Designing a nanobody against OIG-4

The surface this nanobody covers has two parts: a helical stretch near the target's N-terminus, and a neighbouring face of beta strands with their loops. Both offer hydrophobic side chains mixed with hydrogen-bonding groups. The target is the immunoglobulin domain-containing protein OIG-4 of Caenorhabditis elegans.

Target sequence: RGGRRGGKGKGKSNLQFAQVAEFSLVQTVLSDNRSAQIITGSHFSQTYRLGYKLLIICKARGDPRPTIKWYKEGAEIQPKASIHYYEKPIENDTIWSKLEVDPATMGDQGVYACVANNPHGVMAKNFKAEYTY

Starting nanobody: QLQLQESGPGLVKPSETLSLTCTVSGGSISKQLVAWSWIRQPPGKGLEWIGHIFSGGTTQYNPSLKNRVTISVDTSKNQFSLKLSSVTAADTAVYYCARLDILTQKFDSRGQGTLVTVSS

Folding the sequences together gives this model.
Amino acid sequence: RGGRRGGKGKGKSNLQFAQVAEFSLVQTVLSDNRSAQIITGSHFSQTYRLGYKLLIICKARGDPRPTIKWYKEGAEIQPKASIHYYEKPIENDTIWSKLEVDPATMGDQGVYACVANNPHGVMAKNFKAEYTY
Amino acid sequence: QLQLQESGPGLVKPSETLSLTCTVSGGSISKQLVAWSWIRQPPGKGLEWIGHIFSGGTTQYNPSLKNRVTISVDTSKNQFSLKLSSVTAADTAVYYCARLDILTQKFDSRGQGTLVTVSS
Repeated sequence: RGGRRGGKGKGKSNLQFAQVAEFSLVQTVLSDNRSAQIITGSHFSQTYRLGYKLLIICKARGDPRPTIKWYKEGAEIQPKASIHYYEKPIENDTIWSKLEVDPATMGDQGVYACVANNPHGVMAKNFKAEYTY
Repeated sequence: QLQLQESGPGLVKPSETLSLTCTVSGGSISKQLVAWSWIRQPPGKGLEWIGHIFSGGTTQYNPSLKNRVTISVDTSKNQFSLKLSSVTAADTAVYYCARLDILTQKFDSRGQGTLVTVSS
């Protein structure tokens, strides 16, 4: 896609489409105060020690209160013994959620996301988990 | 391989409704965490986001067009559509459909575009 000689206009259009994508995501957030928004969360870079816990936190607000789901590498995380979810509704409009991987192993590296969703919008926040020894 | 293709009349009379359909092949319209989007480019101007519909049915529209735009999905045909009411010559543009990936925050597929001219 794009970058071929016969598609030179596509190269410029790809840049303009990237700008439109950014604009559409901003309009989602700005156009309706009720839309799901992630207001706080863990830092993007998440370093963990093998055999210890990996903890990632998101807090989202919206009207109605959003739901939060956790993803790894673009896929919804499947249940397993090392994975625990904690969540706490706050007020009428806010939810706090924590993903805990305990014990965390080499296979738990990767890009995680929390996704806040309600009838008025969807917002995602990404986190990159990397282990140390 | 995911492909998107716009279809619809290339000529629309002023005050009438512009109606376009985007046919999705090589993927499902019900895919989670995507937004099915309409974008246009008037002659000699930049791209303008029209709006999108999330797989869950929530729509969001460009405020400058909000009262005239409807975007909907037909899951049985794997299609989504645009209706833009009360068109004028200012609505003449190349119209694109595209898929926004919410996790990567990028359009990962788009159609080739279709010219719609608003003229008497």

Nothing here is measured in a lab: every structure is predicted, and every effect is judged from the computed interface. Numbering runs sequentially along each chain and follows no antibody scheme. Target residues are always marked as such, and all others belong to the binder. Each mutant is made from the running best and compared with it, beginning with the starting nanobody.

Q: Which better describes the F54Y, L100F, Q105K mutant: a stronger predicted binder than the running best, or a weaker one?

A: A stronger one, as modelled, and it becomes the running best. In CDR2, Y54 keeps a ring against target V122 and adds a hydrogen bond to that residue's backbone. In CDR3, F100 rests on target L25, while K105 leaves that leucine to bond with the backbone of target A124. The new bonds may help anchor the binder to the strand, though this mutant cannot separate the three changes.

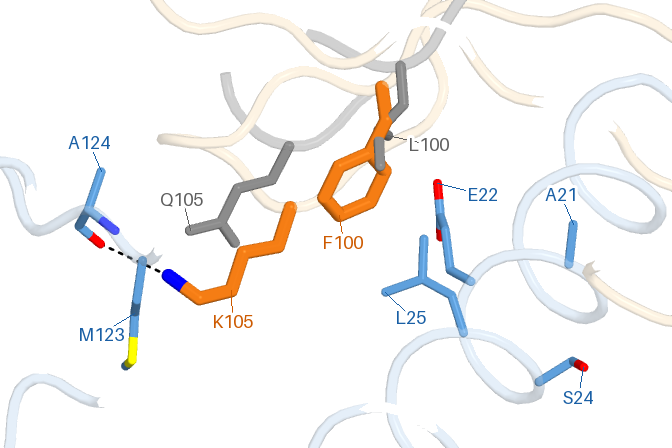
L100F and Q105K near target L25 and A124, with old side chains in gray, new ones in orange and target residues in blue. Each close-up shows one of several predicted models, with close polar atoms joined by dashes; a bond that most other predictions lack is treated as absent in the text.

Q: Should I prioritize Q32W, T58S, Q60T when choosing which binders to make?

A: No, deprioritize it; predicted binding falls. W32 in CDR1 spreads from target Y71 onto target G74, A75 and E76. However, S58 keeps only the bond to target N117, losing threonine's contacts with target P119, G121 and V122, and T60 lacks glutamine's bond to the backbone of target H120. The smaller CDR2 side chains may lose more than the tryptophan adds.

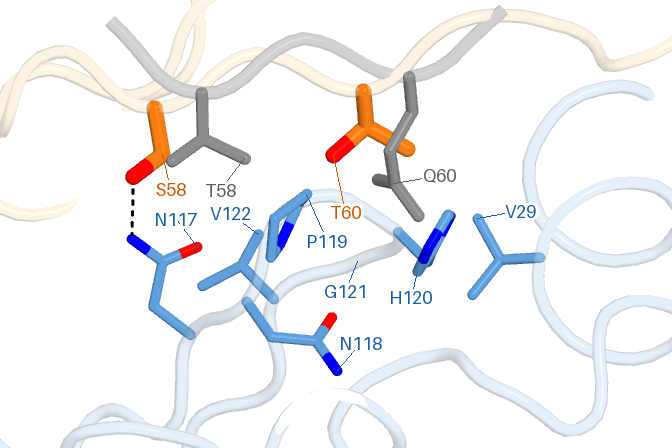
Q60T and T58S beside target N117, P119, H120 and G121.

Q: Any binding benefit from S55H, I102L, K105Q?

A: Yes, a predicted benefit, and all three changes carry forward. H55 just reaches target N117, L102 moves from target A124 to target V122, and Q105 trades the lysine's backbone bond for contact with target V26. Y54 also loses its backbone bond but now lies against target V115 and N117. Broader coverage of the strands may explain the gain.

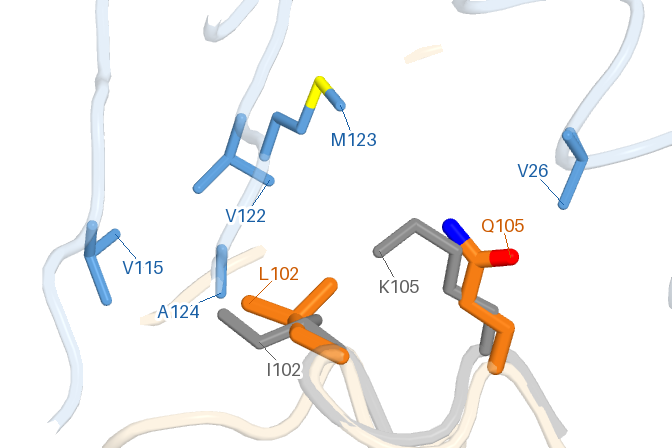
I102L and K105Q with target V26, V122 and A124.

Q: Does binding to the target get worse or better with the Y54S, K106H, F107N mutant?

A: Much worse, by the prediction. Serine cannot span target V115, N117 and V122 as the tyrosine does. H106 and N107 both leave target E22 for the region around target A18, and the binder shifts position. Removing two aromatic rings probably undermines both parts of the interface.

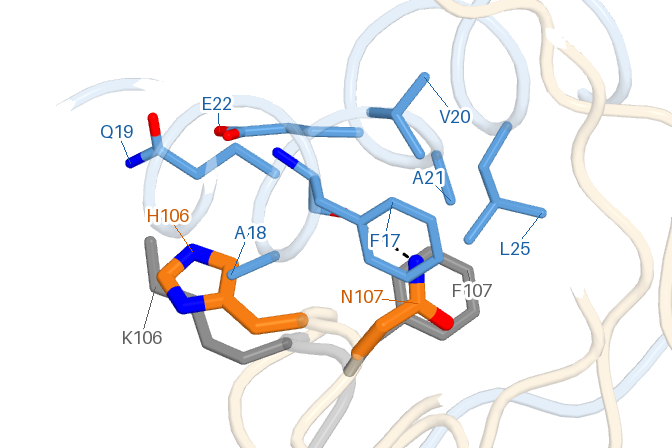
F107N and K106H along target F17, A18, A21 and E22.

Q: How do H52I and F107Y alter the interaction between binder and target?

A: The modelled interaction is diminished. I52 loses histidine's contact with target L25. Where F107 sits on target A21 and E22, Y107 lies against target F23, S24 and Q27, and the binder docks differently. A new hydrogen bond to target Q27 apparently does not compensate.

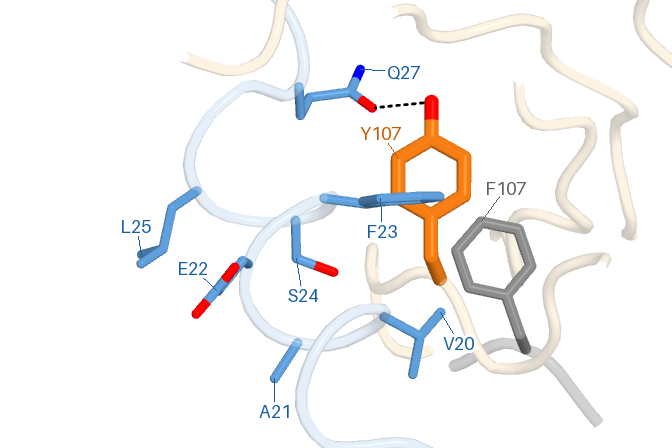
F107Y among target A21, E22, F23, S24 and Q27.

Q: Tighter or looser binding after Q32S, K106N, F107W?

A: Far looser, as computed. S32 loses the hydrogen bond to target Y71, and N106 lets go of target E22. W107 stays on that glutamate but exchanges target A21 for target V26 as the binder moves. The larger ring may fit poorly, although the two shortened side chains could matter as much.

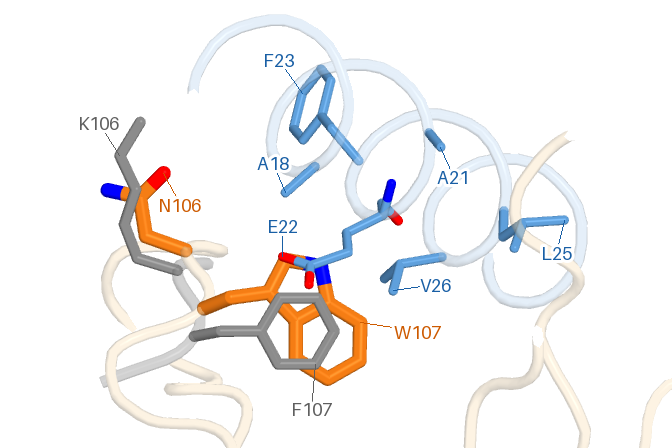
F107W and K106N near target A21, E22 and V26.

Q: Is the Q32F, L33M mutant a stronger predicted binder than the running best, or a weaker one?

A: A much weaker one in the model. M33 meets target Y71, G74 and V115 just as leucine does. F32, however, gives up both the bond and the packing with target Y71 and only brushes the nearby loop. That loss is a plausible cause, along with H52 coming off target L25 and Y54 off target V115.

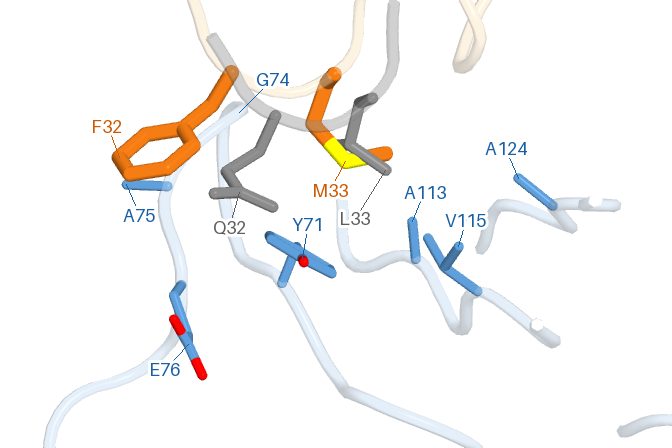
L33M and Q32F beside target Y71, G74 and V115.

Q: Does T104S, F107Y deserve priority among binders to make?

A: No; expected binding falls sharply. Neither threonine nor serine at 104 holds a lasting contact with the target. Y107 again leaves target A21 and E22 for target F23 and S24, the binder is displaced, and Q32 loses its bond to target Y71. The tyrosine is the likelier cause, but an effect of S104 on loop shape cannot be excluded.

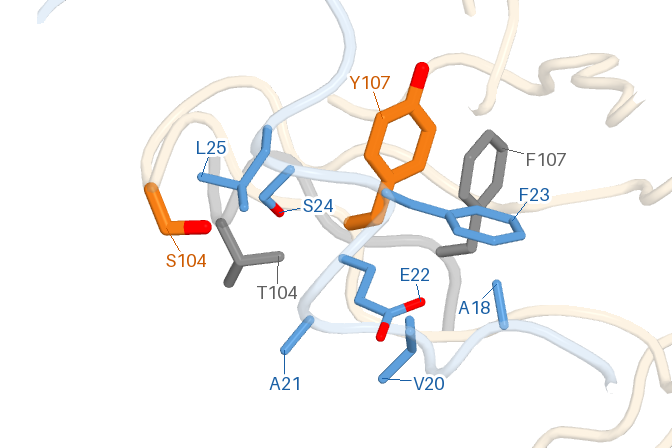
F107Y and T104S with target A21, E22, F23 and S24.

Q: Is there any binding benefit from H52M, K106Y, F107R?

A: None. The set is a large predicted liability. M52 loses target L25, while Y106 and R107 move from target E22 toward target A18 and Q19 as the binder repositions. Arginine forms no salt bridge with the glutamate here, which suggests that position 107 is better suited to hydrophobic packing than to charge.

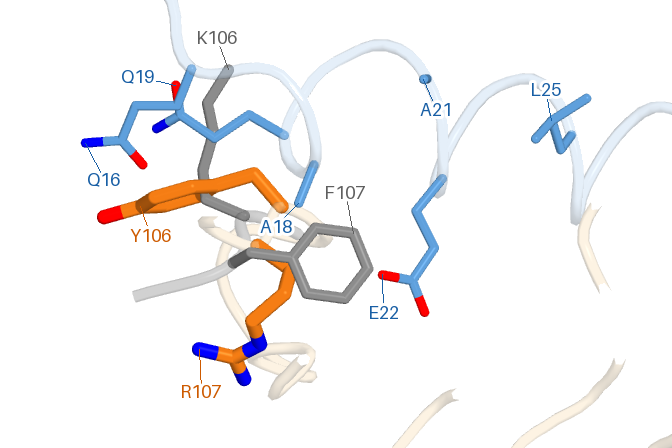
F107R and K106Y near target A18, Q19 and E22.

Q: Can you tell me whether binding gets worse or better with Q32W, L33S?

A: Most likely neither, according to the prediction, so the running best stands. S33 gives up leucine's contacts with target Y71, G74 and V115. W32 covers all of them, reaches target A113, and bonds to the backbone of target G74 instead of to target Y71. One large side chain seems able to take over its neighbour's job.

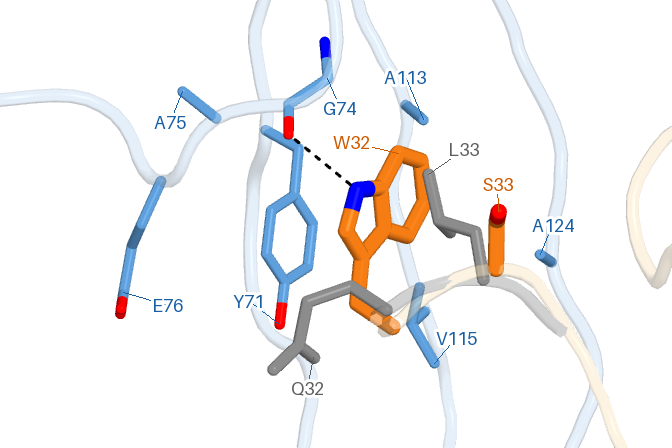
Q32W and L33S against target Y71, G74, A113 and V115.

Q: What do Y54F, H55S and F100L do to the interaction with the target?

A: The predicted interaction is greatly diminished. All three changes restore starting residues. F54 keeps target V122 but loses target V115 and N117, and S55 has no stable partner. L100 still touches target L25, though H52 no longer does. Thinner packing on both strands and helix may be responsible.

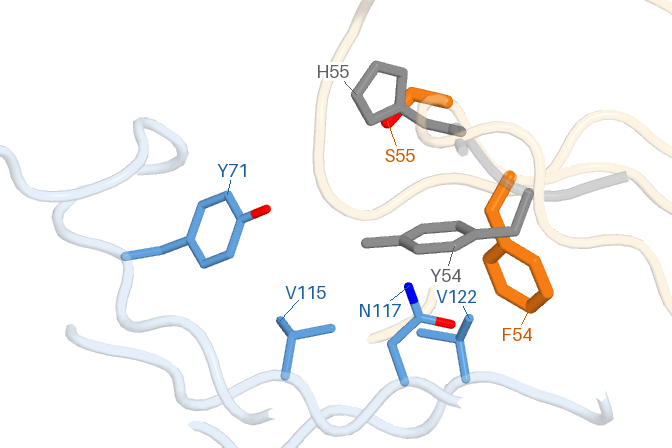
Y54F and H55S beside target V115, N117 and V122.

Q: Is binding tighter or looser after Q32D, F100Y, F107Y?

A: Looser, in the model. Each new side chain keeps its predecessor's partners: target Y71 for D32, target L25 for Y100, and target A21 and E22 for Y107. These contacts do not explain the decline, although elsewhere H52 loses target L25 and W49 loses target A21.

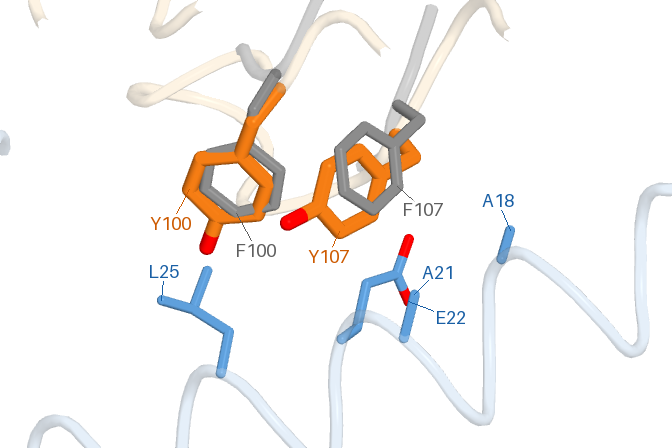
F107Y and F100Y with target A21, E22 and L25.

Q: Which describes the Q105K, R106-bearing mutant made by adding K106R: a stronger predicted binder than the running best, or a weaker one?

A: A slightly stronger one, as predicted, and it becomes the running best. K105 keeps glutamine's contact with target V26 and recovers the bond to the backbone of target A124. R106 lies against target E22 as lysine does, but adds a salt bridge. Arginine's broad, charged tip pairs well with a carboxylate, and either new link could supply the small gain.

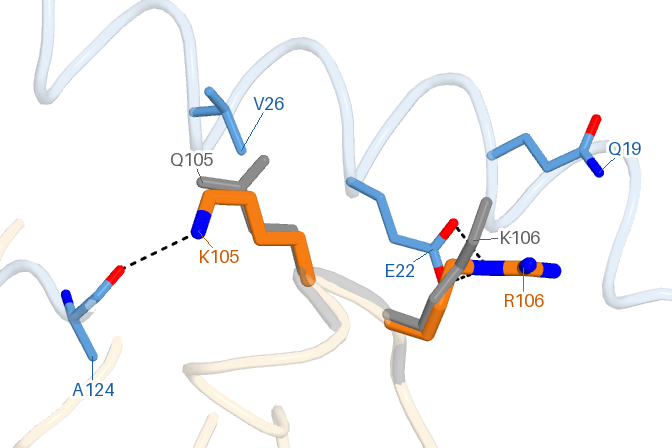
K106R and Q105K near target E22, V26 and A124.

Q: Should I prioritize making Q32Y, Y54M, Q60K?

A: No; predicted binding drops steeply. The changes replace Q32, which bonds to target Y71, the Y54 ring on the strands, and Q60, which bonds to target S35. The mutant cannot be placed reliably on the target, so there are no new contacts to explain the result.

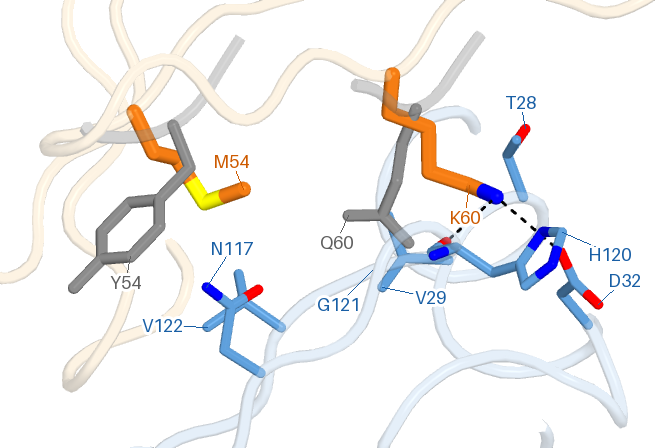
Q60K and Y54M with target N117, G121 and V122.

Q: Any benefit to binding from F100L, K105Q, R106K?

A: None. Together they are a serious liability in the prediction. Q105 loses the bond to target A124, and K106 loses the salt bridge. Yet those two changes merely recreate the previous running best, which is only slightly behind, so most of the drop points to F100L. Leucine still touches target L25; the larger ring may be needed to seat the rest of the interface.

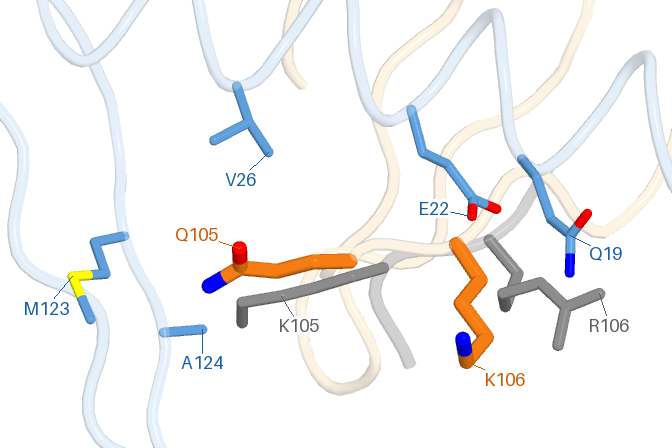
R106K and K105Q beside target E22, V26, M123 and A124.

Q: Does binding get worse or better with Y61S, R106V?

A: Worse, the model suggests. Position 61 only grazes target T28 with either side chain. V106 still touches target E22 but cannot pair with its charge, and Q60 loses its bond to target S35. The missing salt bridge is a reasonable explanation, though Y61S may contribute.

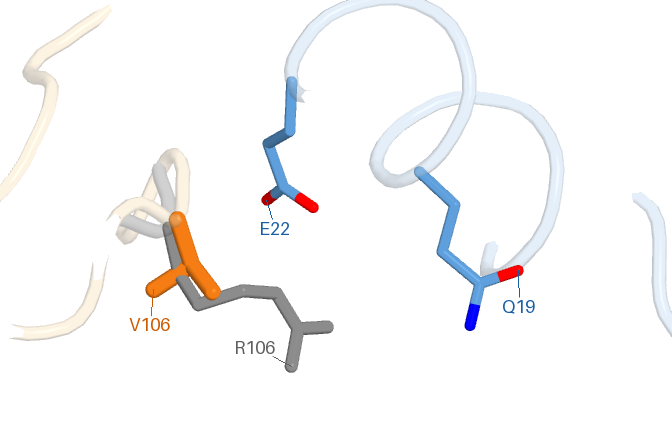
R106V next to target Q19 and E22.

Q: How do H52L, T58M and L102V alter the interaction?

A: The computed interaction is much diminished. L52 keeps the contact with target L25. M58, lacking threonine's hydroxyl, loses the bonds to target N117 and the backbone of target N118, and the shorter V102 only skims target V122. Both losses probably loosen the hold on the strands.

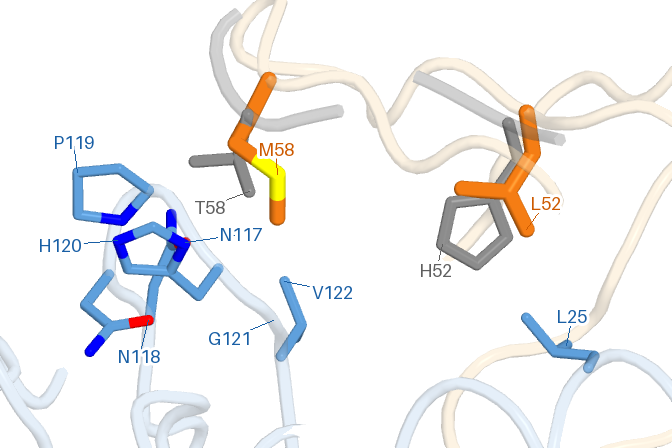
T58M and H52L with target L25, N117, N118 and P119.

The best design overall is the one reached with Q105K and K106R. It differs from the start by F54Y, S55H, L100F, I102L, Q105K and K106R, and its confidently modelled interface is predicted to be far better.

Its sequence: QLQLQESGPGLVKPSETLSLTCTVSGGSISKQLVAWSWIRQPPGKGLEWIGHIYHGGTTQYNPSLKNRVTISVDTSKNQFSLKLSSVTAADTAVYYCARFDLLTKRFDSRGQGTLVTVSS

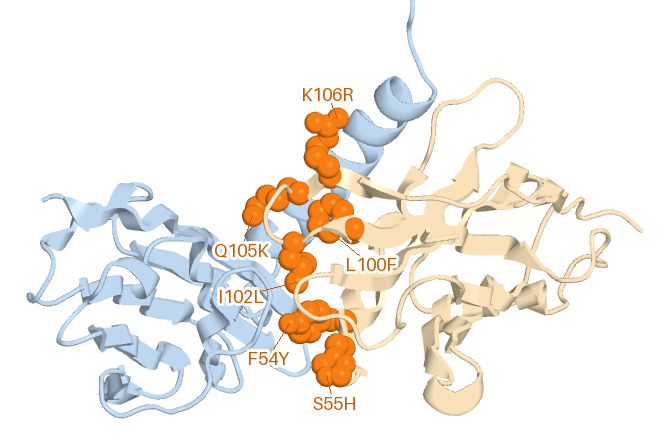
The whole final complex, with the target in pale blue, the binder in pale orange and side chains that differ from the start as orange spheres.

On the helix, the predictions favor phenylalanine at both 100 and 107, covering target A21, E22 and L25, with H52 and framework residues L47 and W49 alongside. The case for F100 over leucine is the clearest. Every mutant that replaces F107 fares worse, usually with a shifted binder, although each also carries other changes. Long, positive side chains at 105 and 106 are slightly favored as a pair, reaching the backbone of target A124 and the charge of target E22.

On the strands, the predictions favor Y54 across target V115, N117 and V122, leucines at 102 and 103, and a small hydrogen-bonding threonine at 58, with polar Q60 nearby. The patch around target Y71 is served about equally by Q32 with L33 or by W32 with S33. The predictions argue against shrinking F100, replacing F107 or Y54, and giving up the hydrogen bonds at 58 and 60, though most of that evidence comes from changes made in combination.